A binder to the C-terminal region of this ArsR family transcriptional regulator, from the TACK group, faces a mixed chemical problem. It must cover helical leucines while accommodating the neighbouring amide side chains and charged chain ends, whose hydrogen bonds to water are costly to lose.

The target sequence was: MDLEDILSSSCRRKIIKYLAENGPTNIMQLILGIRGKYPQTNAELQILQKEDIILDQHTGRMRIIRLNKENPNTNLVLQALKLLNSGKNKNKLQK

The starting binder was a 112-residue nanobody: EVQLVESGGGLVQAGGSLRLSCVASGITIADSILAWYRQPPGNERDWVATIMGGHLLYADSVKGRFTVSRDNAKNTLYLQMNSLEPEDTATYYCWDRKANIWGQGTLVTVSS

In silico complex, binder last:
């Protein structure tokens, strides 16, 4: 997927932002933190995992989601997200 | 075949400057998203700087000291490193997103 396609989903952007701010997170805490629903959040996590942006780890009863910091594309997605938020915030302040 | 070759590393005293080069072949640098990374001895590879769609982005630890630039005619990405500190000692790599490849790296050693 192109960088713009990865960032096109509001749910994917919320997941990425939450993980960047909070670090490795249990799936239930992630869903609550982004005010999401399990089926939609799970589908978006599968897309992010296929793009190697996240790691989805099952340890016993725990399902831990984290950013894949070893993949430079993960850093690039975070950088692009920061640029979008900075420009958007400045434009909103002017209106 | 896409290839990235870093050069310009060496030994420099603290407070000194170096300019690193990353020569690209098989891609046109003007259309590419490129980044600099560094790997300190015994540590993981850390992000340094990115050039993306006309934006220049820097890690907080290097802001104001390092500058990324490019020369499209030479198909070369540069990293100007000023006010070098011993903590900047690392092997420096460039990375191309499109091909998802790394260069072989160039060693920078900053002595006190």
């Amino acid at each position: 997927m192109d960088l713009e396609d990865i960032l096109s989903s509001s749910c994917r952007r919320k997941i990425i932002k939450y993980l960047a701010e909070n670090g490795p997170t249990n799936i239930m805490q992630l869903i609550l933190g982004i005010r999401g629903k399990y089926p939609q959040t799970n589908a978006e996590l599968q897309i992010l995992q296929k793009e190697d942006i996240i790691l989805d780890q099952h340890t016993g009863r725990m399902r831990i989601i984290r950013l894949n910091k070893e993949n430079p594309n993960t850093n690039l997605v975070l950088q692009a997200l920061k640029l979008l938020n900075s420009g958007k915030n400045k434009n909103k302040l002017q209106k | 075949e896409v290839q990235l070759v870093e050069s310009g590393g060496g030994l420099v005293q603290a407070g000194g400057s170096l300019r690193l080069s990353c020569v690209a072949s098989g891609i046109t640098i003007a259309d590419s998203i490129l980044a600099w990374y560094r790997q300190p001895p015994g540590n993981e590879r850390d992000w340094v700087a990115t050039i993306m769609g006309g934006h220049l982005l820097y890690a907080d630890s290097v802001k104001g000291r390092f500058t990324v630039s490019r020369d499209n005619a030479k198909n070369t990405l540069y990293l100007q490193m000023n006010s070098l500190e011993p903590e900047d000692t690392a092997t420096y790599y460039c990375w191309d997103r499109k091909a998802n490849i790394w260069g072989q790296g160039t060693l920078v050693t900053v002595s006190s």

Every judgement of binding came from prediction, and the structures too were computed, not measured. Residues are numbered sequentially along each chain, without an antibody scheme. The starting nanobody, which served as the first lead, covered target Pro72, Leu76, Ala80 and Leu83 and hydrogen-bonded to target Asn73, Asn75, Gln79 and the Met1 backbone.

## Mutant 1: I33K and N100L

Binder Ile33 in CDR1 rested against target Leu76, while Asn100 in CDR3 grazed target Asn73. Following I33K and N100L, the target was predicted to be bound far worse than by the starting design. No reliable pose emerged, but a charge beside leucine may have been unfavourable.

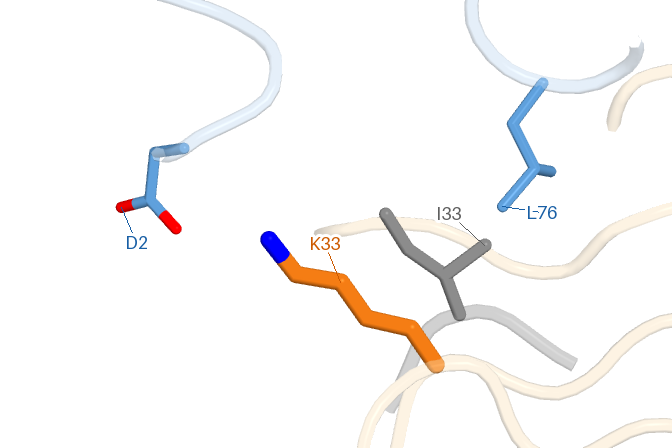
I33K near target Asp2 and Leu76, with the old side chain gray, the new one orange and target residues blue. In every panel, a dashed line is a polar contact in that particular model; the discussion ignores those that don't recur across predictions.

## Mutant 2: R97D and N100G

In CDR3, Arg97 hydrogen-bonded to target Asn73 and the Met1 backbone and lay against Leu76; binder Asn100 was peripheral. With R97D and N100G, the binder ranked far below the current lead in predicted binding. Its placement was uncertain, though aspartate plausibly lacked the reach and donors for those bonds.

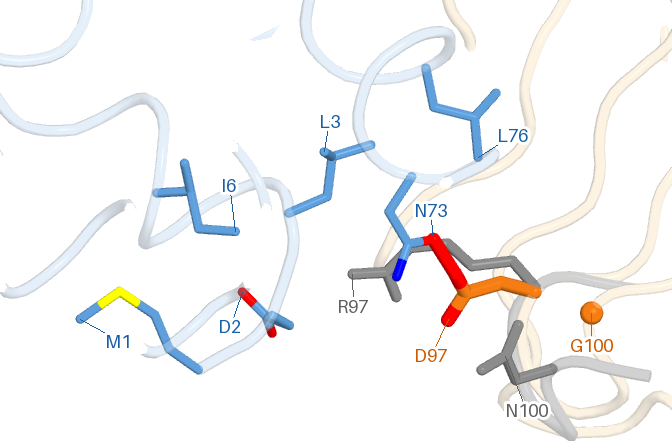
R97D and N100G near target Met1, Asn73 and Leu76.

## Mutant 3: I33S, T50S and L57Y

Binder Ile33 touched target Leu76; in CDR2, Thr50 hydrogen-bonded to target Gln79, and Leu57 covered target Gln79 and Leu83. With I33S, T50S and L57Y in place, modelled engagement was far poorer than for the current lead. No dependable contacts were obtained; the serines may have sacrificed too much nonpolar surface.

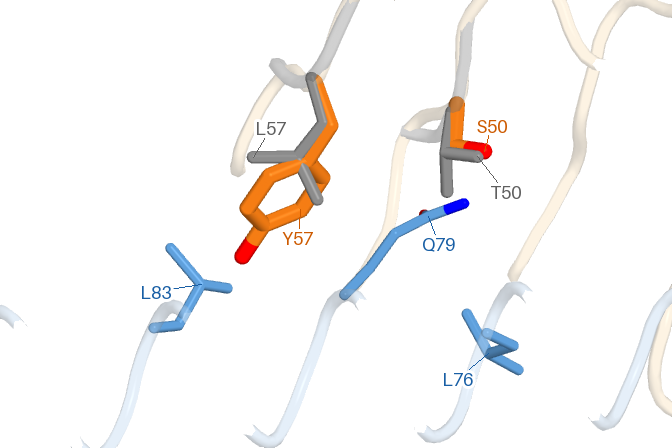
L57Y and T50S, overlaid on the earlier pose, near target Leu76, Gln79 and Leu83.

## Mutant 4: M52H and R97T

Met52 in CDR2 spanned target Leu76, Gln79 and Ala80, and binder Arg97 bridged target Met1 and Asn73. With M52H and R97T included, the binder was expected to underperform the current lead severely. The pose was unresolved, but shorter polar residues might have weakened both patches.

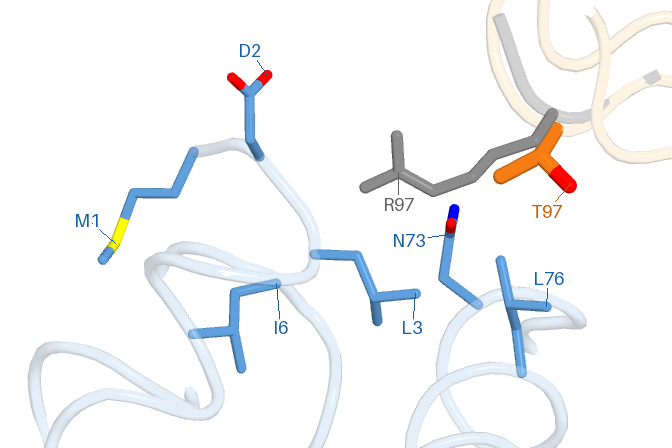
R97T, overlaid on the earlier pose, near target Met1, Asn73 and Leu76.

## Mutant 5: L57F and R97Y

L57F replaced the leucine over target Gln79 and Leu83, and R97Y the arginine bonded to target Met1 and Asn73. Together they pushed predicted binding upward, and this mutant became the current lead. Phe57 kept the same partners, while Tyr97 hydrogen-bonded to the target's Leu3 backbone and lay against Asn73 and Leu76. Broader aromatic surfaces perhaps outweighed the contacts lost by binder Met52 with target Leu76 and by binder Trp95 with target Asn73.

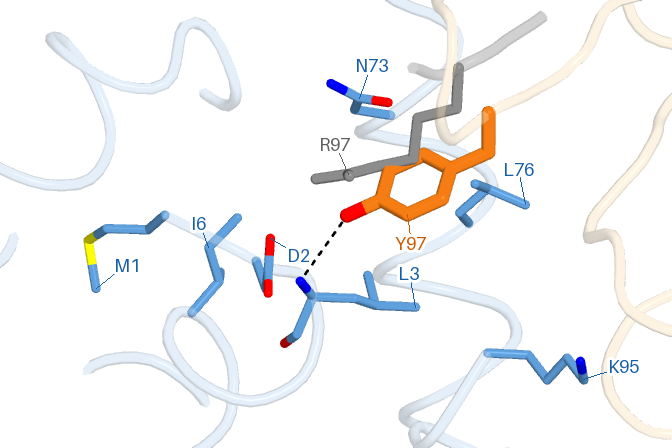
R97Y near target Met1, Leu3, Asn73 and Leu76.

## Mutant 6: H55M, F57N and W95I

His55 and Phe57 in CDR2 both met target Leu83, and Trp95 in CDR3 covered target Pro72 and Leu76. Following H55M, F57N and W95I, computed binding was far weaker than for the current lead. No credible pose remained, possibly because three packing rings had been removed at once.

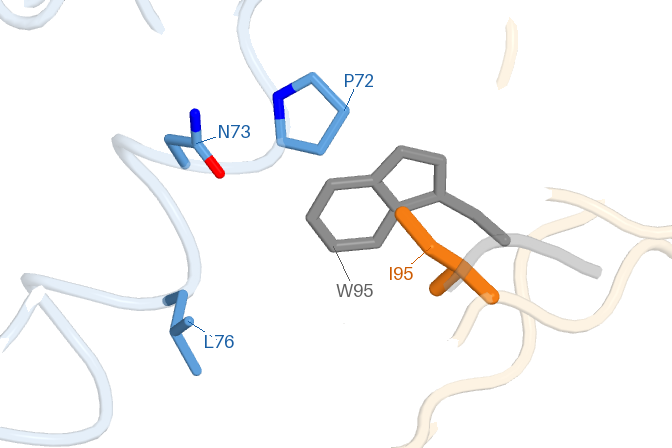
W95I near target Pro72, Asn73 and Leu76.

## Mutant 7: H55Y and N100A

Binder His55 touched target Leu83, whereas binder Asn100 now had no stable partner. With H55Y and N100A, the binder ranked above the current lead in predicted binding and replaced it. Tyr55 stayed on target Leu83, and Ala100 grazed target Asn73.

Elsewhere, binder Ile33 reached target Leu3, and binder Thr50 and Met52 reached target Leu76. Binder Tyr37, Met52 and Trp95 lost their respective contacts with target Asn75, Gln79 and Leu76. Better overall burial of the leucines may explain the gain.

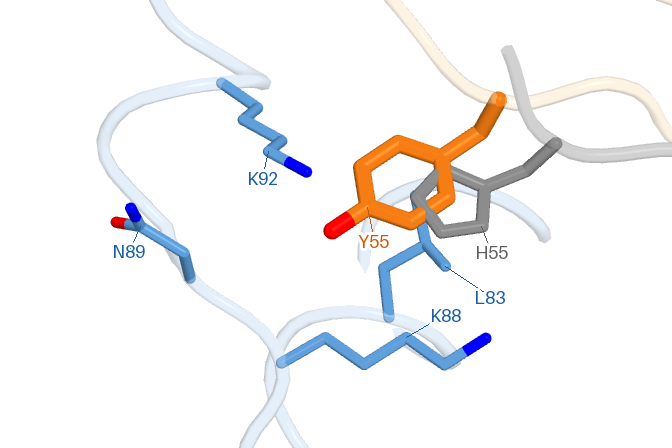
H55Y near target Leu83, Lys88 and Lys92.

## Mutant 8: D31G, I33A and K98R

In CDR1, Asp31 had no lasting contact and Ile33 touched target Leu3 and Leu76; Lys98 in CDR3 brushed target Asp2. With D31G, I33A and K98R in place, the target was predicted to be engaged better than by the current lead, and all three were carried forward. Gly31 skimmed target Gln94 and Lys95, Ala33 retained target Leu76, and Arg98 remained marginal. Binder Met52 gained target Leu3 and Gln79, perhaps using room left by the smaller alanine.

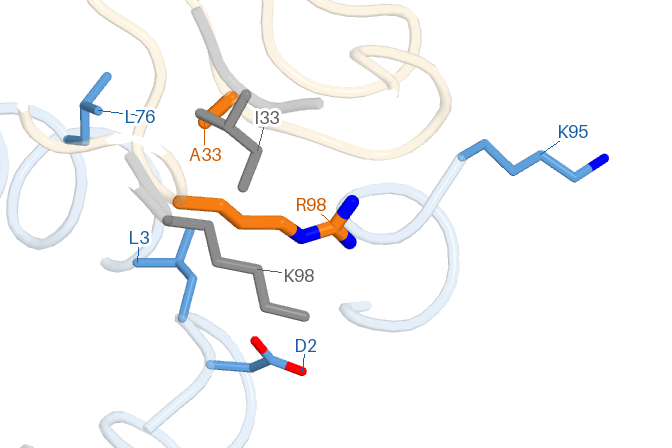
I33A and K98R near target Asp2, Leu3 and Leu76.

## Mutant 9: G54L, W95F and Y97E

Gly54 in CDR2 lacked a steady partner, while binder Trp95 covered target Pro72 and hydrogen-bonded to Asn73. Binder Tyr97 now bonded to the target's Met1 backbone amid Asp2, Leu3, Asn73 and Leu76. Carrying G54L, W95F and Y97E, the binder was expected to fall far short of the current lead. It could not be placed reliably; lost aromatic surface and hydrogen-bond donors were plausible causes.

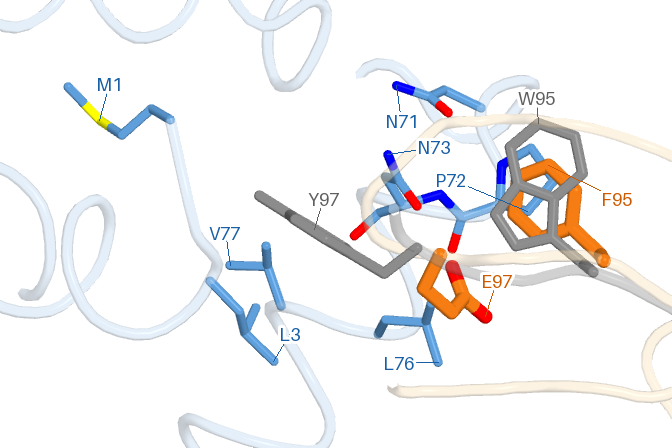
Y97E and W95F, overlaid on the earlier pose, near target Leu3, Pro72 and Asn73.

## Mutant 10: G54N and Y97R

G54N altered a glycine without steady contacts, and R97Y's earlier exchange was reversed by Y97R, removing the ring between target Leu3 and Leu76. The pair pushed predicted binding far below that of the current lead. Asn54 found no partner. Arg97 held target Asn73 and Leu76 but not the N-terminus, and binder Thr50 and Met52 lost their leucine contacts. Losing tyrosine therefore seemed the likelier cause, although a backbone effect at position 54 remained possible.

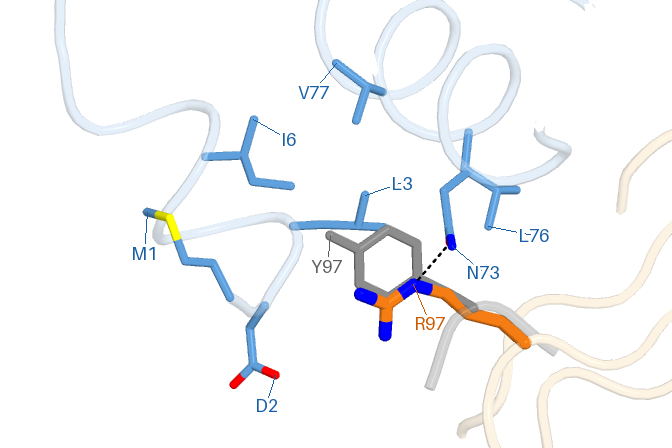
Y97R near target Met1, Leu3, Asn73 and Leu76.

## Mutant 11: A33F and Y97E

Binder Ala33 and Tyr97 shared target Leu76, the tyrosine also holding the target's N-terminus. Following A33F and Y97E, the target was predicted to be bound far worse than by the current lead. The pose shifted: Phe33 met target Leu3 and Leu76, binder Met52 lost Leu3, and Glu97 kept only Leu76. The added ring apparently could not compensate for the one removed.

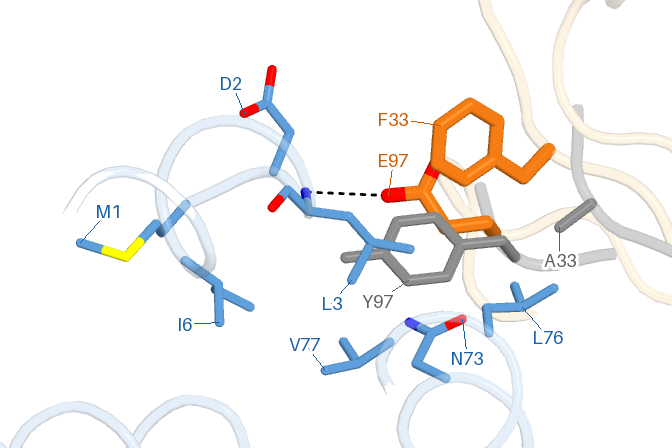
Y97E and A33F near target Asp2, Leu3 and Leu76.

## Mutant 12: G31I and G53E

Binder Gly31 lightly touched target Gln94 and Lys95, and Gly53 in CDR2 brushed target Leu93 and Lys95. With G31I and G53E, the binder ranked far below the current lead in computed binding. No trustworthy pose explained this; larger side chains may have crowded the target's tail or strained the loops.

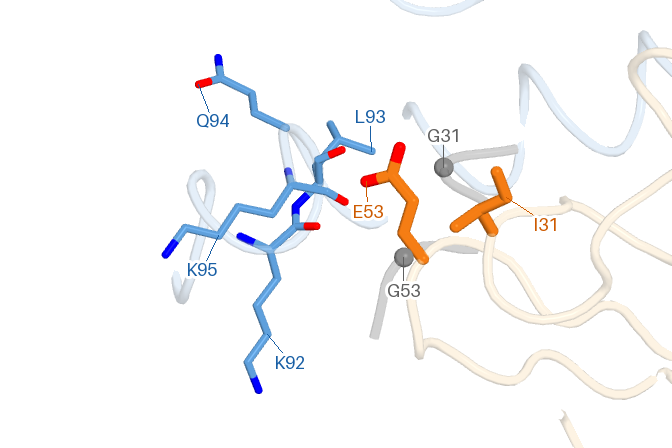
G53E and G31I near target Leu93, Gln94 and Lys95.

## Mutant 13: T50V, Y97W and R98Y

Binder Thr50 and Tyr97 hydrogen-bonded to target Gln79 and Met1 respectively, and binder Arg98 grazed target Asp2. With T50V, Y97W and R98Y in place, modelled engagement was far worse than for the current lead. Yet Trp97 kept the tyrosine's contacts and added target Ile6 and Val77, while Tyr98 bonded to target Asp2. Val50, lacking a hydroxyl, lost target Gln79. That loss may have mattered, but the contacts did not clearly explain so large a fall.

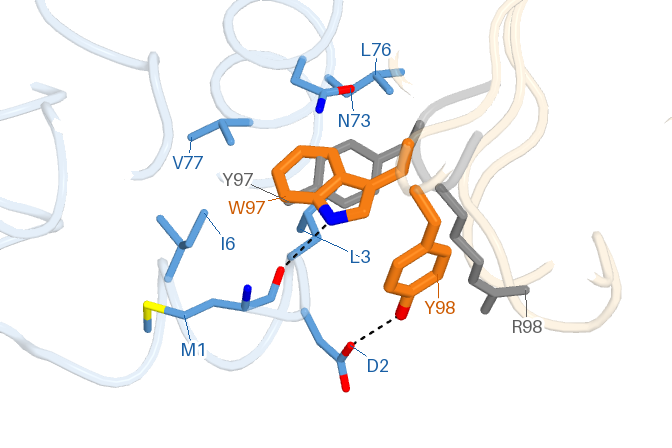
Y97W and R98Y near target Asp2, Ile6 and Val77.

## Mutant 14: T50N, F57H and Y97S

Binder Thr50 and Phe57 both touched target Gln79, and binder Tyr97 linked the target's N-terminus to Leu76. With T50N, F57H and Y97S included, the binder was expected to trail the current lead by a wide margin. Asn50 and His57 both hydrogen-bonded to target Gln79, but His57 lost target Leu83, and Ser97 lost target Met1, Asp2 and Leu76. Polar bonding seemed a poor exchange for hydrophobic cover.

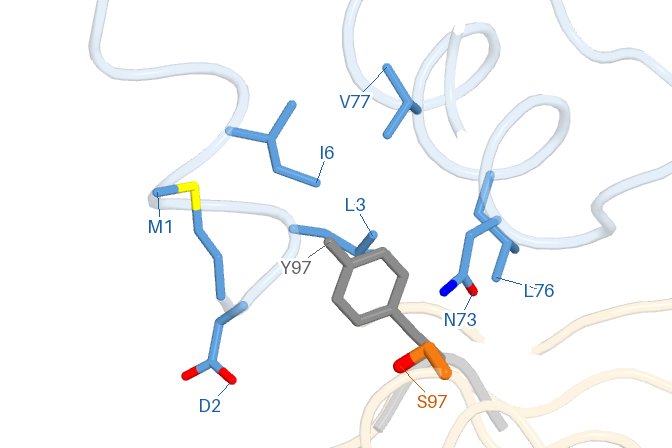
Y97S near target Leu3, Asn73 and Leu76.

## Mutant 15: G53D, W95Y and R98Y

Binder Gly53 and Arg98 skimmed opposite ends of the target chain, while binder Trp95 held target Pro72 and Asn73. Overall, G53D, W95Y and R98Y drove predicted binding far below that of the current lead. The pose was uncertain; tyrosine may have fitted the tryptophan's site poorly, or position 53 may have disfavoured an acidic side chain.

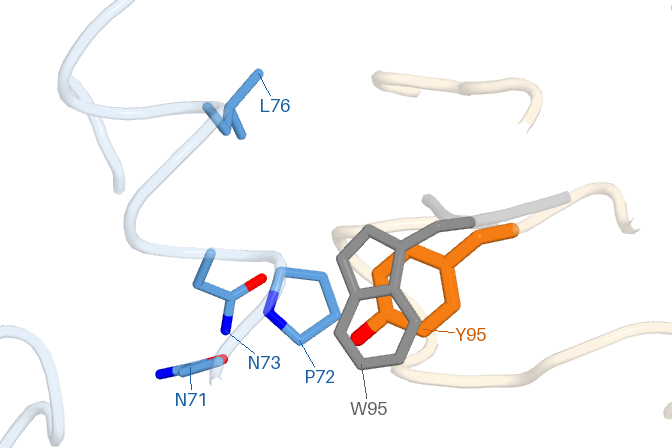
W95Y near target Pro72, Asn73 and Leu76.

## Mutant 16: M52F and F57T

Binder Met52 lay among target Leu3, Leu76, Gln79 and Ala80, and binder Phe57 covered target Gln79 and Leu83. Following M52F and F57T, computed binding was far worse than for the current lead. Phe52 touched target Leu3, Glu4 and Ala80, Thr57 merely grazed target Gln79, and binder Tyr97 lost its bond to target Met1. Uncovering the helix probably contributed.

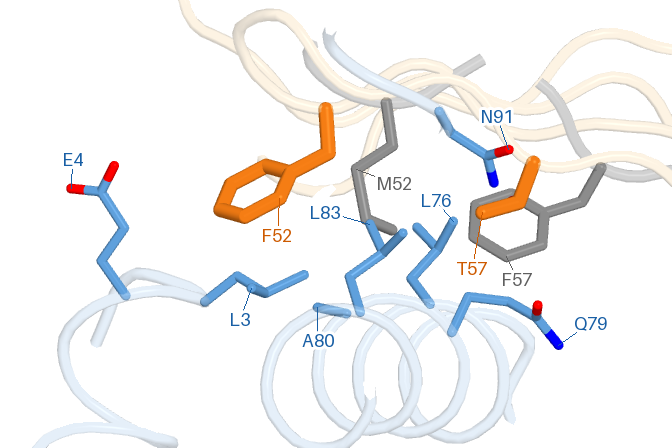
M52F and F57T near target Leu3, Gln79, Ala80 and Leu83.

## The resulting design

Mutant 8 was the best overall, with predicted binding far better than at the start and a confidently modelled interface. It carried D31G, I33A, H55Y, L57F, R97Y, K98R and N100A.

Its sequence was: EVQLVESGGGLVQAGGSLRLSCVASGITIAGSALAWYRQPPGNERDWVATIMGGYLFYADSVKGRFTVSRDNAKNTLYLQMNSLEPEDTATYYCWDYRAAIWGQGTLVTVSS

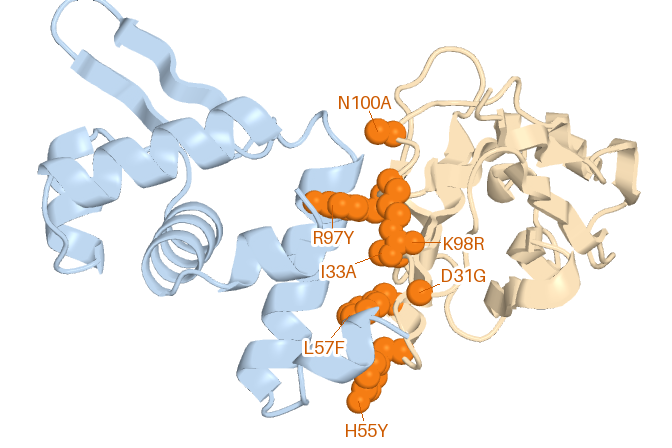
The final complex, with the target pale blue, the binder pale orange and side chains differing from the start as orange spheres.

Because substitutions were always combined, preferences at single positions remained inferences. The predictions favoured tyrosine at binder position 97, joining target Leu3 and Leu76 while bonding to the N-terminal backbone. They also favoured flexible Met52 between those leucines, aromatic residues at 55 and 57 over target Leu83, the Thr50 hydroxyl at target Gln79, and Trp95 at target Pro72 and Asn73. Framework Tyr37, Trp47 and Trp102 completed the surface.

Small residues were preferred at binder positions 31, 33 and 53. The predictions disfavoured combinations that put acidic or short polar residues at 97, replaced Trp95 or Met52, or traded cover of the target's leucines for polar contacts.